Student: Which surface does this minibinder cover? The target is a DUF370 domain-containing protein from Chloroflexota, possibly just one domain of it.

Target sequence: MSSELIHVGFDNYLTLDRVLAVASPASAPMKRMVQRAKEQHRAIDLTSGRRTKAVVVMQEEWVTLIAITPETFHSRVSSMKHAAAD

Starting binder: SESVEEILLKIAKETLKIAKKVEKGEGSLKEIAKELFKIYKKYAKKLKEALPDLSDDEIKAIVLEAIDVTLEKRVPNKTVDKIMAYLKELIKNQ

The predicted pose of the binder on its target:
């Protein structure tokens, strides 16, 4: 089954099927997960040098940093599903 | 003991089965929220064990986010919002 791609800014895309959670980088659990992922060389920076606005927890212990908010991420997922409502 | 990633993966796997039921129109949204409430209780406990320094509110937020993002994979946003509202009410009343 093909997985849907979510645009996360700067021509970067994530595979929705592999996403486990999306949350603020300010939250304590996200800070801990980012720190661990960086120590294990499993952190991917897709911010293009801009401020991190969301942390995406991915399968296989990958963590991705993005410059769109968690709210924007969920809004874009919703927009992709709009056609299914018809 | 289970890692945080293993717990999140299990939440996703079990929630996806319920999302597929919603996609097929099986069960009322209140019944769906009750099934998700069982998932929430099970994995909030496991996640608290894995992250004992986090508050109950922080644990709740993580589990709800994992359920929410997984439902969104198969279920339209308006329906997800309704389900999540019922689920949050069940959690509030526990």
């Amino acid at each position: 089954m093909s997985s849907e791609l979510i645009h996360v800014g700067f021509d970067n895309y994530l595979t929705l099927d592999r996403v486990l959670a999306v949350a603020s980088p300010a939250s304590a659990p996200m800070k801990r997960m980012v720190q661990r992922a960086k120590e294990q060389h499993r952190a991917i920076d897709l911010t293009s040098g801009r401020r991190t606005k969301a942390v995406v927890v991915m399968q296989e212990e990958w963590v991705t940093l993005i410059a769109i908010t968690p709210e924007t991420f969920h809004s874009r997922v919703s927009s992709m599903k709009h056609a299914a409502a018809d | 003991s289970e890692s945080v990633e293993e717990i999140l993966l299990k939440i996703a796997k079990e929630t996806l089965k319920i999302a597929k039921k919603v996609e097929k129109g099986e069960g009322s949204l209140k019944e769906i929220a009750k099934e998700l409430f069982k998932i929430y209780k099970k994995y909030a406990k496991k996640l608290k064990e894995a992250l004992p320094d986090l508050s109950d509110d922080e644990i709740k937020a993580i589990v709800l986010e994992a359920i929410d993002v997984t439902l969104e994979k198969r279920v339209p946003n308006k329906t997800v919002d309704k389900i999540m509202a019922y689920l949050k009410e069940l959690i509030k009343n526990q």

Tutor: It covers a patch of strands, helices and loops, running from the target's L20 and V22 out to P29 and M33, to E61, and to the helix bearing H74. Every structure and binding effect here comes from computation, not measurement.

Student: What does the binder swap K73M do?

Tutor: Predicted binding is much weaker. K73, in the binder's third helix, lies against the target's L16 and D17 and hydrogen bonds to the backbone of D17 and V19. Methionine has similar reach but no amino group, which may be why this mutant finds no reliable placement.

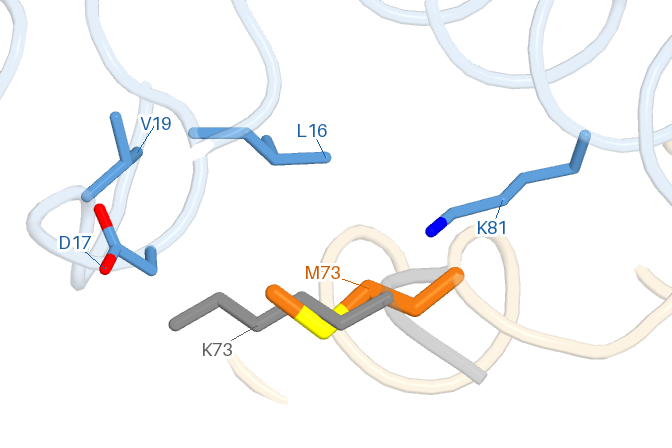
K73M is shown near target L16, D17, V19 and K81, with the old side chain gray, the new one orange and target residues blue. In every panel, a dashed line is a polar contact in that particular model; the text follows the consensus of the predictions, so the two can differ.

Student: And E5K, in the first helix?

Tutor: The predicted effect is strongly negative. Binder E5 rests against the target's E61, so replacing a like charge with an opposite one sounds attractive. Yet the docking becomes uncertain, and charge alone doesn't explain that.

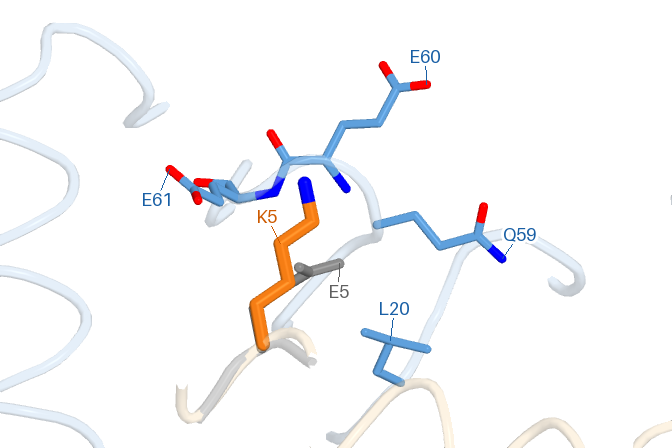
E5K is overlaid on the earlier pose, near target L20, Q59, E60 and E61.

Student: How does E72Q fare?

Tutor: It comes out far behind in the prediction. E72, in the third helix, touches and hydrogen bonds to the target's H74. Glutamine keeps the shape but yields no dependable complex, suggesting that the carboxylate matters.

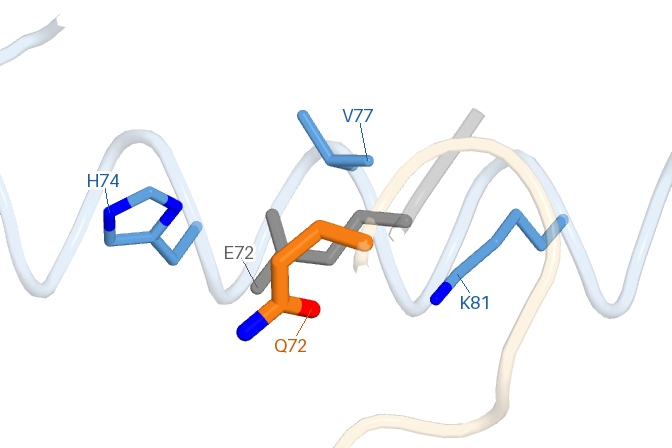
E72Q is shown with target H74, V77 and K81.

Student: What about L8Y?

Tutor: Predicted affinity decreases sharply, and the binder's position is left in doubt. L8, in the first helix, only grazes the target's L20, M33 and V57. A bulky ring with a polar hydroxyl may fit poorly in this greasy spot.

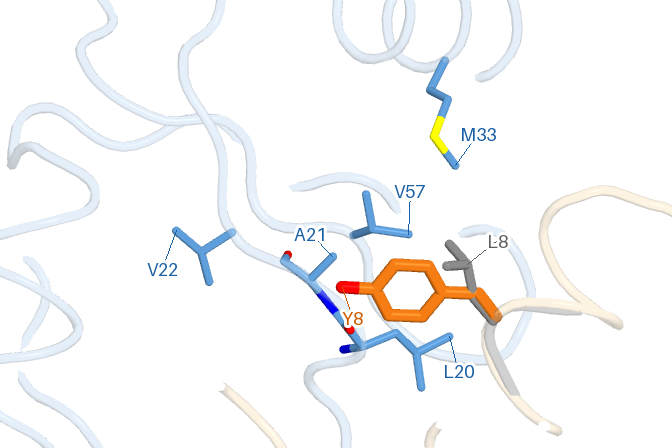
L8Y is overlaid on the earlier pose, near target L20, M33 and V57.

Student: What happens with E58K?

Tutor: Predicted binding is far weaker, with no settled pose. E58, in the binder's third helix, has no persistent contact with the target, so the contacts leave this unexplained.

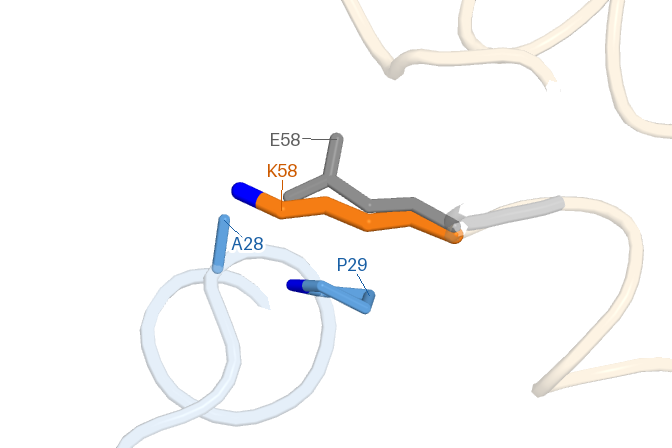
E58K is overlaid on the earlier pose, near target A28 and P29.

Student: And K73L?

Tutor: The predicted effect is large and negative, and the docking is unreliable. Leucine could in principle nestle against the target's L16, but like methionine it cannot supply the lysine's side-chain hydrogen bonds.

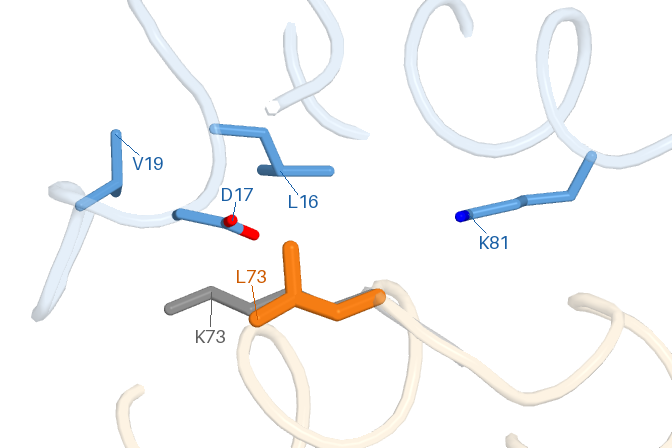
K73L is overlaid on the earlier pose, near target L16, D17, V19 and K81.

Student: What about reversing that charge with K73E?

Tutor: That falls far behind in the prediction, without a clear placement. Glutamate cannot donate hydrogen bonds to backbone carbonyls, and it would bring negative charge close to the target's D17.

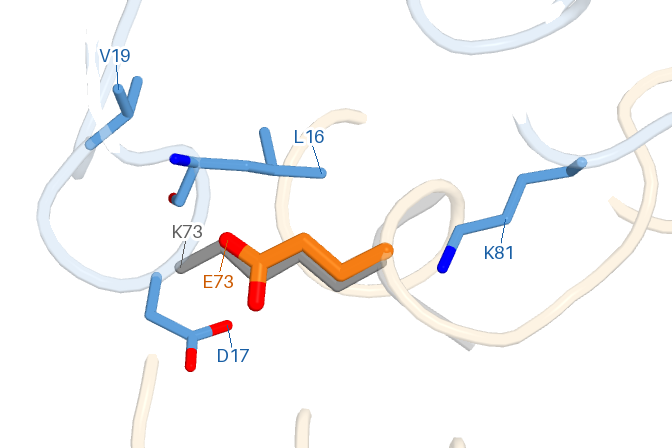
K73E is overlaid on the earlier pose, near target L16, D17, V19 and K81.

Student: How does E58T do?

Tutor: Predicted affinity decreases steeply, and the pose is uncertain. Again there is no steady contact to lose. Both mutants here remove a negative charge, but whether that acts on the binder's fold or on the target is unclear.

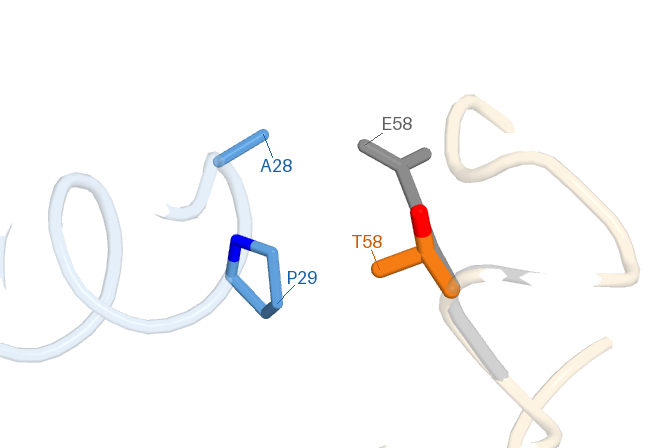
E58T is overlaid on the earlier pose, near target A28 and P29.

Student: And R74W on the binder?

Tutor: Predicted binding is much weaker. R74, in the third helix, merely brushes the target's K81. Tryptophan trades a flexible charge for a rigid ring and leaves the complex poorly defined, which so faint a contact hardly explains.

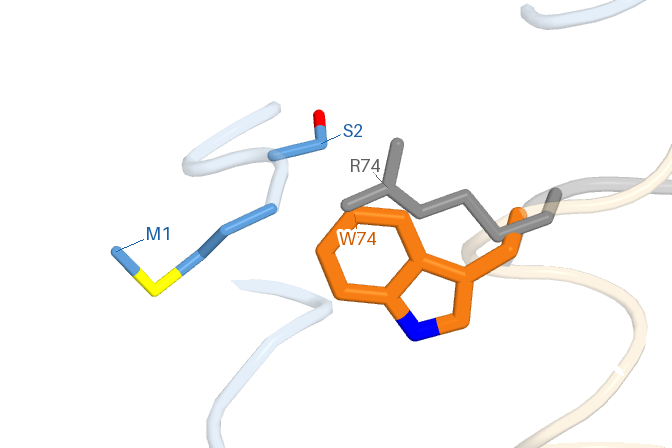
R74W is shown with target M1 and S2.

Student: What does E72R give?

Tutor: A strongly negative predicted effect, and no trustworthy pose. Arginine is longer and positive, and cannot accept a hydrogen bond from the target's H74. As with glutamine, losing the acid is a plausible cause.

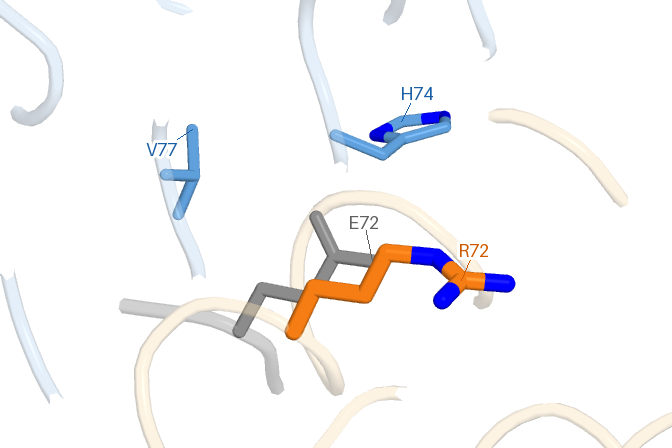
E72R is shown with target H74 and V77.

Student: What about D53E?

Tutor: It comes out behind in the prediction, though less dramatically. D53, in a binder loop, forms a salt bridge with the target's R32. Glutamate keeps the charge, yet the docking is doubtful, so the extra carbon may upset the bridge or the loop.

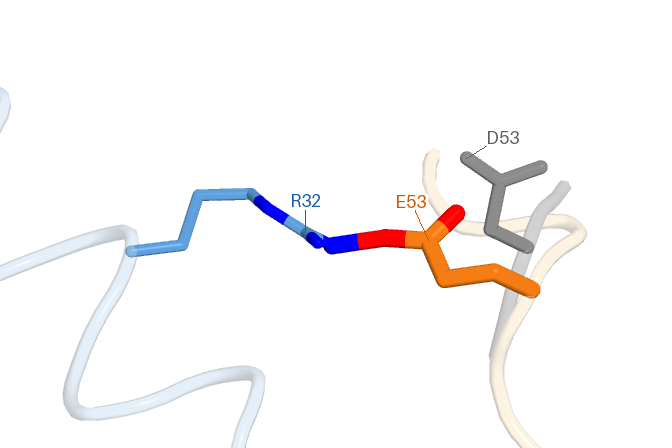
D53E is shown with target R32.

Student: And V69T?

Tutor: Predicted affinity decreases greatly. V69, in the third helix, leans on the target's H74. Threonine is nearly the same shape, with a hydroxyl replacing a methyl, and gives no secure pose. The site appears to prefer a nonpolar group.

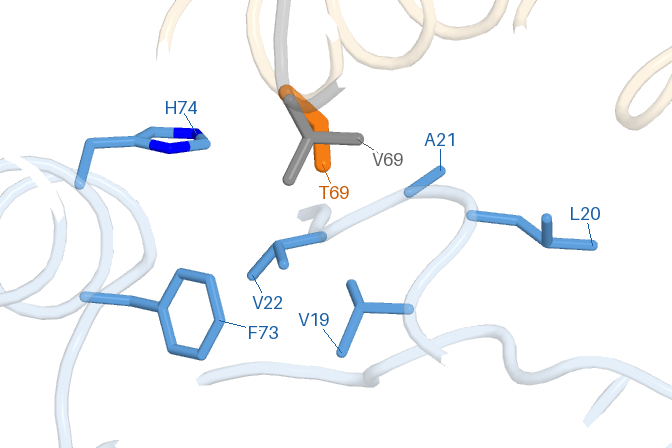
V69T is shown with target L20, A21, V22, F73 and H74.

Student: How does E5R compare?

Tutor: It lands far behind in the prediction. The binder's contact with target E61 gives way to an unresolved arrangement, as with lysine. Perhaps long, positive side chains don't fit here.

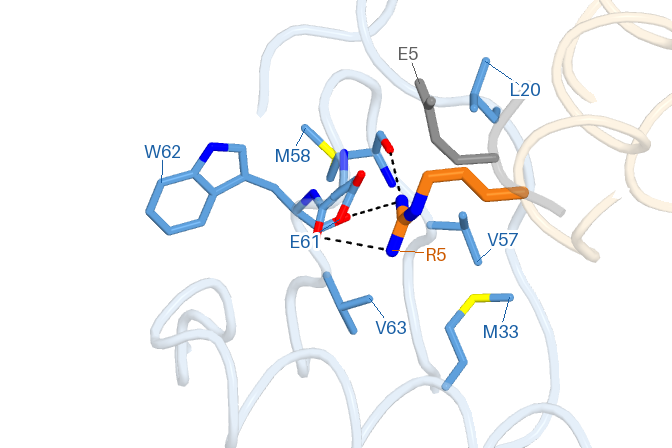
E5R is shown with target L20, M33, V57, M58 and E61.

Student: What does V69I do?

Tutor: Predicted binding is much stronger. Where valine meets the target's H74, isoleucine reaches F73 as well. Its extra carbon probably fills nonpolar space beside those rings. This becomes the best design so far, and V69I is carried forward.

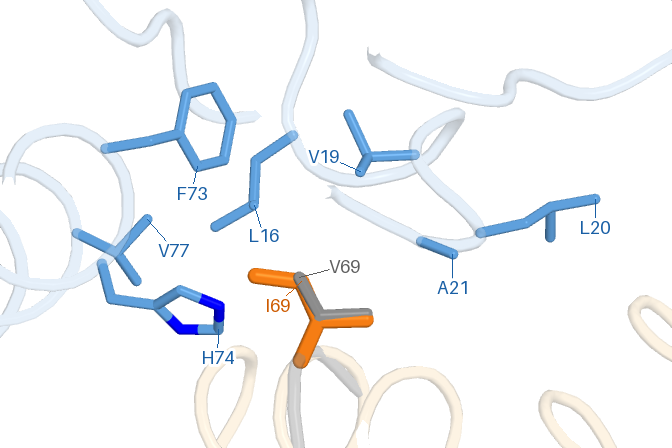
V69I is shown with target L16, L20, F73, H74 and V77.

Student: Starting from that design, what about I69D?

Tutor: The predicted effect is heavily negative. A short, charged side chain replaces the one nestled against target F73 and H74, and no convincing complex emerges. Together with threonine, this suggests that polarity is costly here.

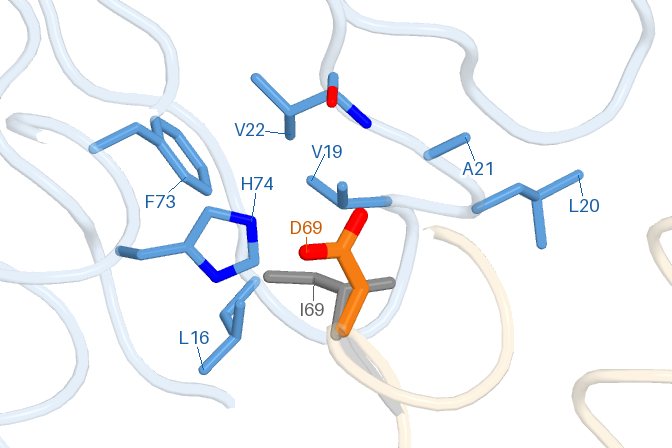
I69D is overlaid on the earlier pose, near target L20, V22, F73 and H74.

Student: And E72W?

Tutor: It comes out well behind the best design so far in the prediction, with an uncertain pose. Tryptophan offers the target's H74 a broad ring but no carboxylate, the same loss as with glutamine and arginine.

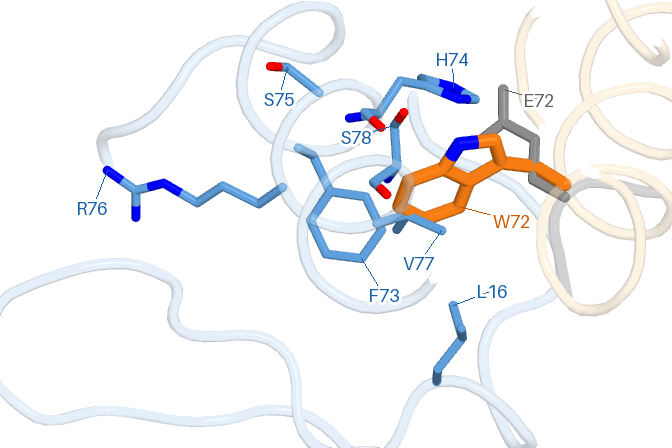
E72W is overlaid on the earlier pose, near target F73, H74, V77 and S78.

Student: What happens with E65N?

Tutor: Predicted affinity decreases a great deal. E65, in the third helix, lies against the target's A21 and V22 and hydrogen bonds to the V22 backbone and to H74. Asparagine, shorter and neutral, probably cannot link those partners, and the binder has no firm placement.

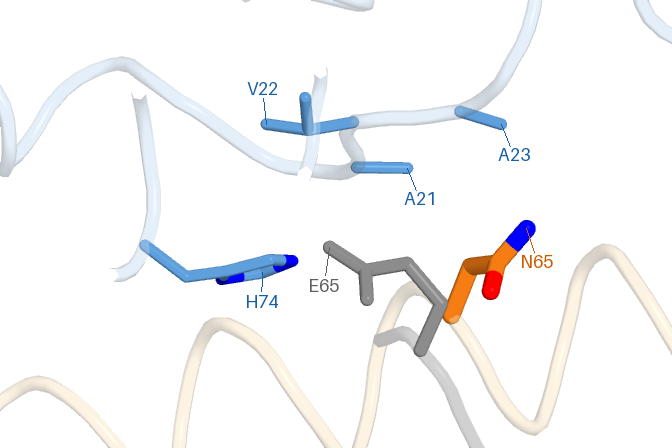
E65N is shown with target A21, V22, A23 and H74.

Student: How does K73E behave alongside V69I?

Tutor: Predicted binding is far weaker here too, and the docking is doubtful. The added packing nearby apparently cannot make up for the lysine's bonds to the backbone of target D17 and V19.

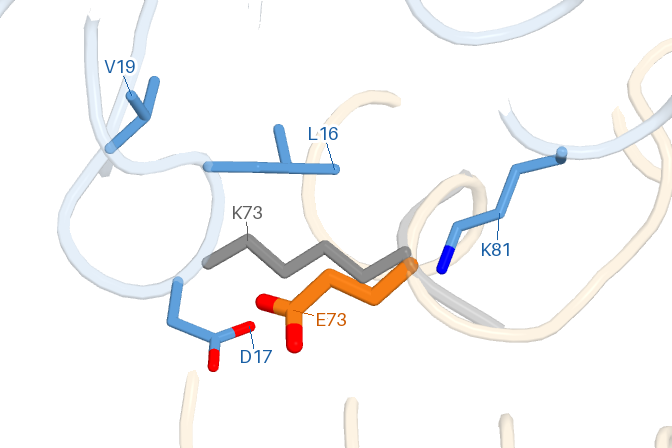
K73E, in the V69I design, is overlaid on the earlier pose near target L16, D17, V19 and K81.

Student: And E5N?

Tutor: The predicted effect is strongly positive. In the best design so far, E5 hydrogen bonds to the backbone of target E60 but sits beside the like-charged E61. Asparagine keeps that bond and the E61 contact, sheds the charge, and adds a bond to the M58 backbone. Since lysine and arginine also remove the acid, the gain likely depends on a compact amide suiting the backbone.

Elsewhere, binder S3 gains a hydrogen bond to target E61, L9 settles against target L20, and K73 trades its bond to the D17 backbone for one to the L16 backbone. E5N is kept.

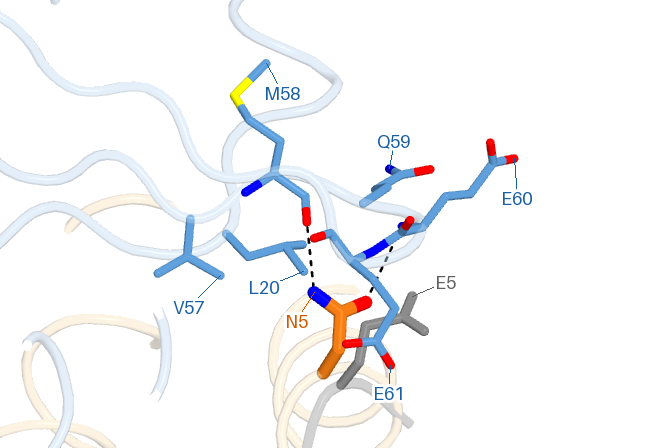
E5N is shown with target M58, Q59, E60 and E61.

Student: Which design is best overall?

Tutor: The one carrying E5N+V69I, whose predicted binding is much stronger than the starting design's, with a confidently modelled interface.

Final binder: SESVNEILLKIAKETLKIAKKVEKGEGSLKEIAKELFKIYKKYAKKLKEALPDLSDDEIKAIVLEAIDITLEKRVPNKTVDKIMAYLKELIKNQ

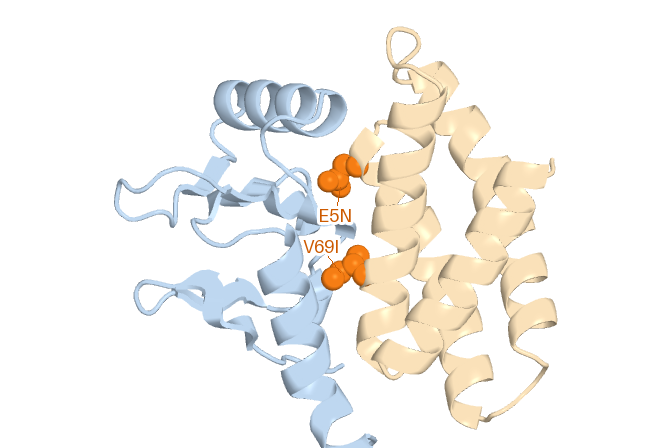
The whole final complex is shown with the target pale blue, the binder pale orange and the side chains from E5N+V69I as orange spheres.

Student: So what does this target want from a binder?

Tutor: The predictions favor nonpolar packing surrounded by well-placed polar groups. On the binder's third helix, that means isoleucine at 69 against target F73 and H74, glutamates at 65 and 72 bonding to H74, and lysine at 73 reaching the backbone of target L16 and V19. On the first helix, they favor a small, neutral amide at 5 for the backbone of target M58 and E60, and leucine at 8 against target L20 and M33. In the loop, aspartate at 53 pairs with target R32. Binder V4, L9, L54 and I62 add packing around target L20, P29 and M33, though no swap tests them.

The predictions disfavor polar side chains at 69, long positive ones at 5, tyrosine at 8, a longer acid at 53, and giving up the charged hydrogen bonding groups at 65, 72 or 73. They also favor leaving E58 and R74 alone, for reasons the contacts don't reveal.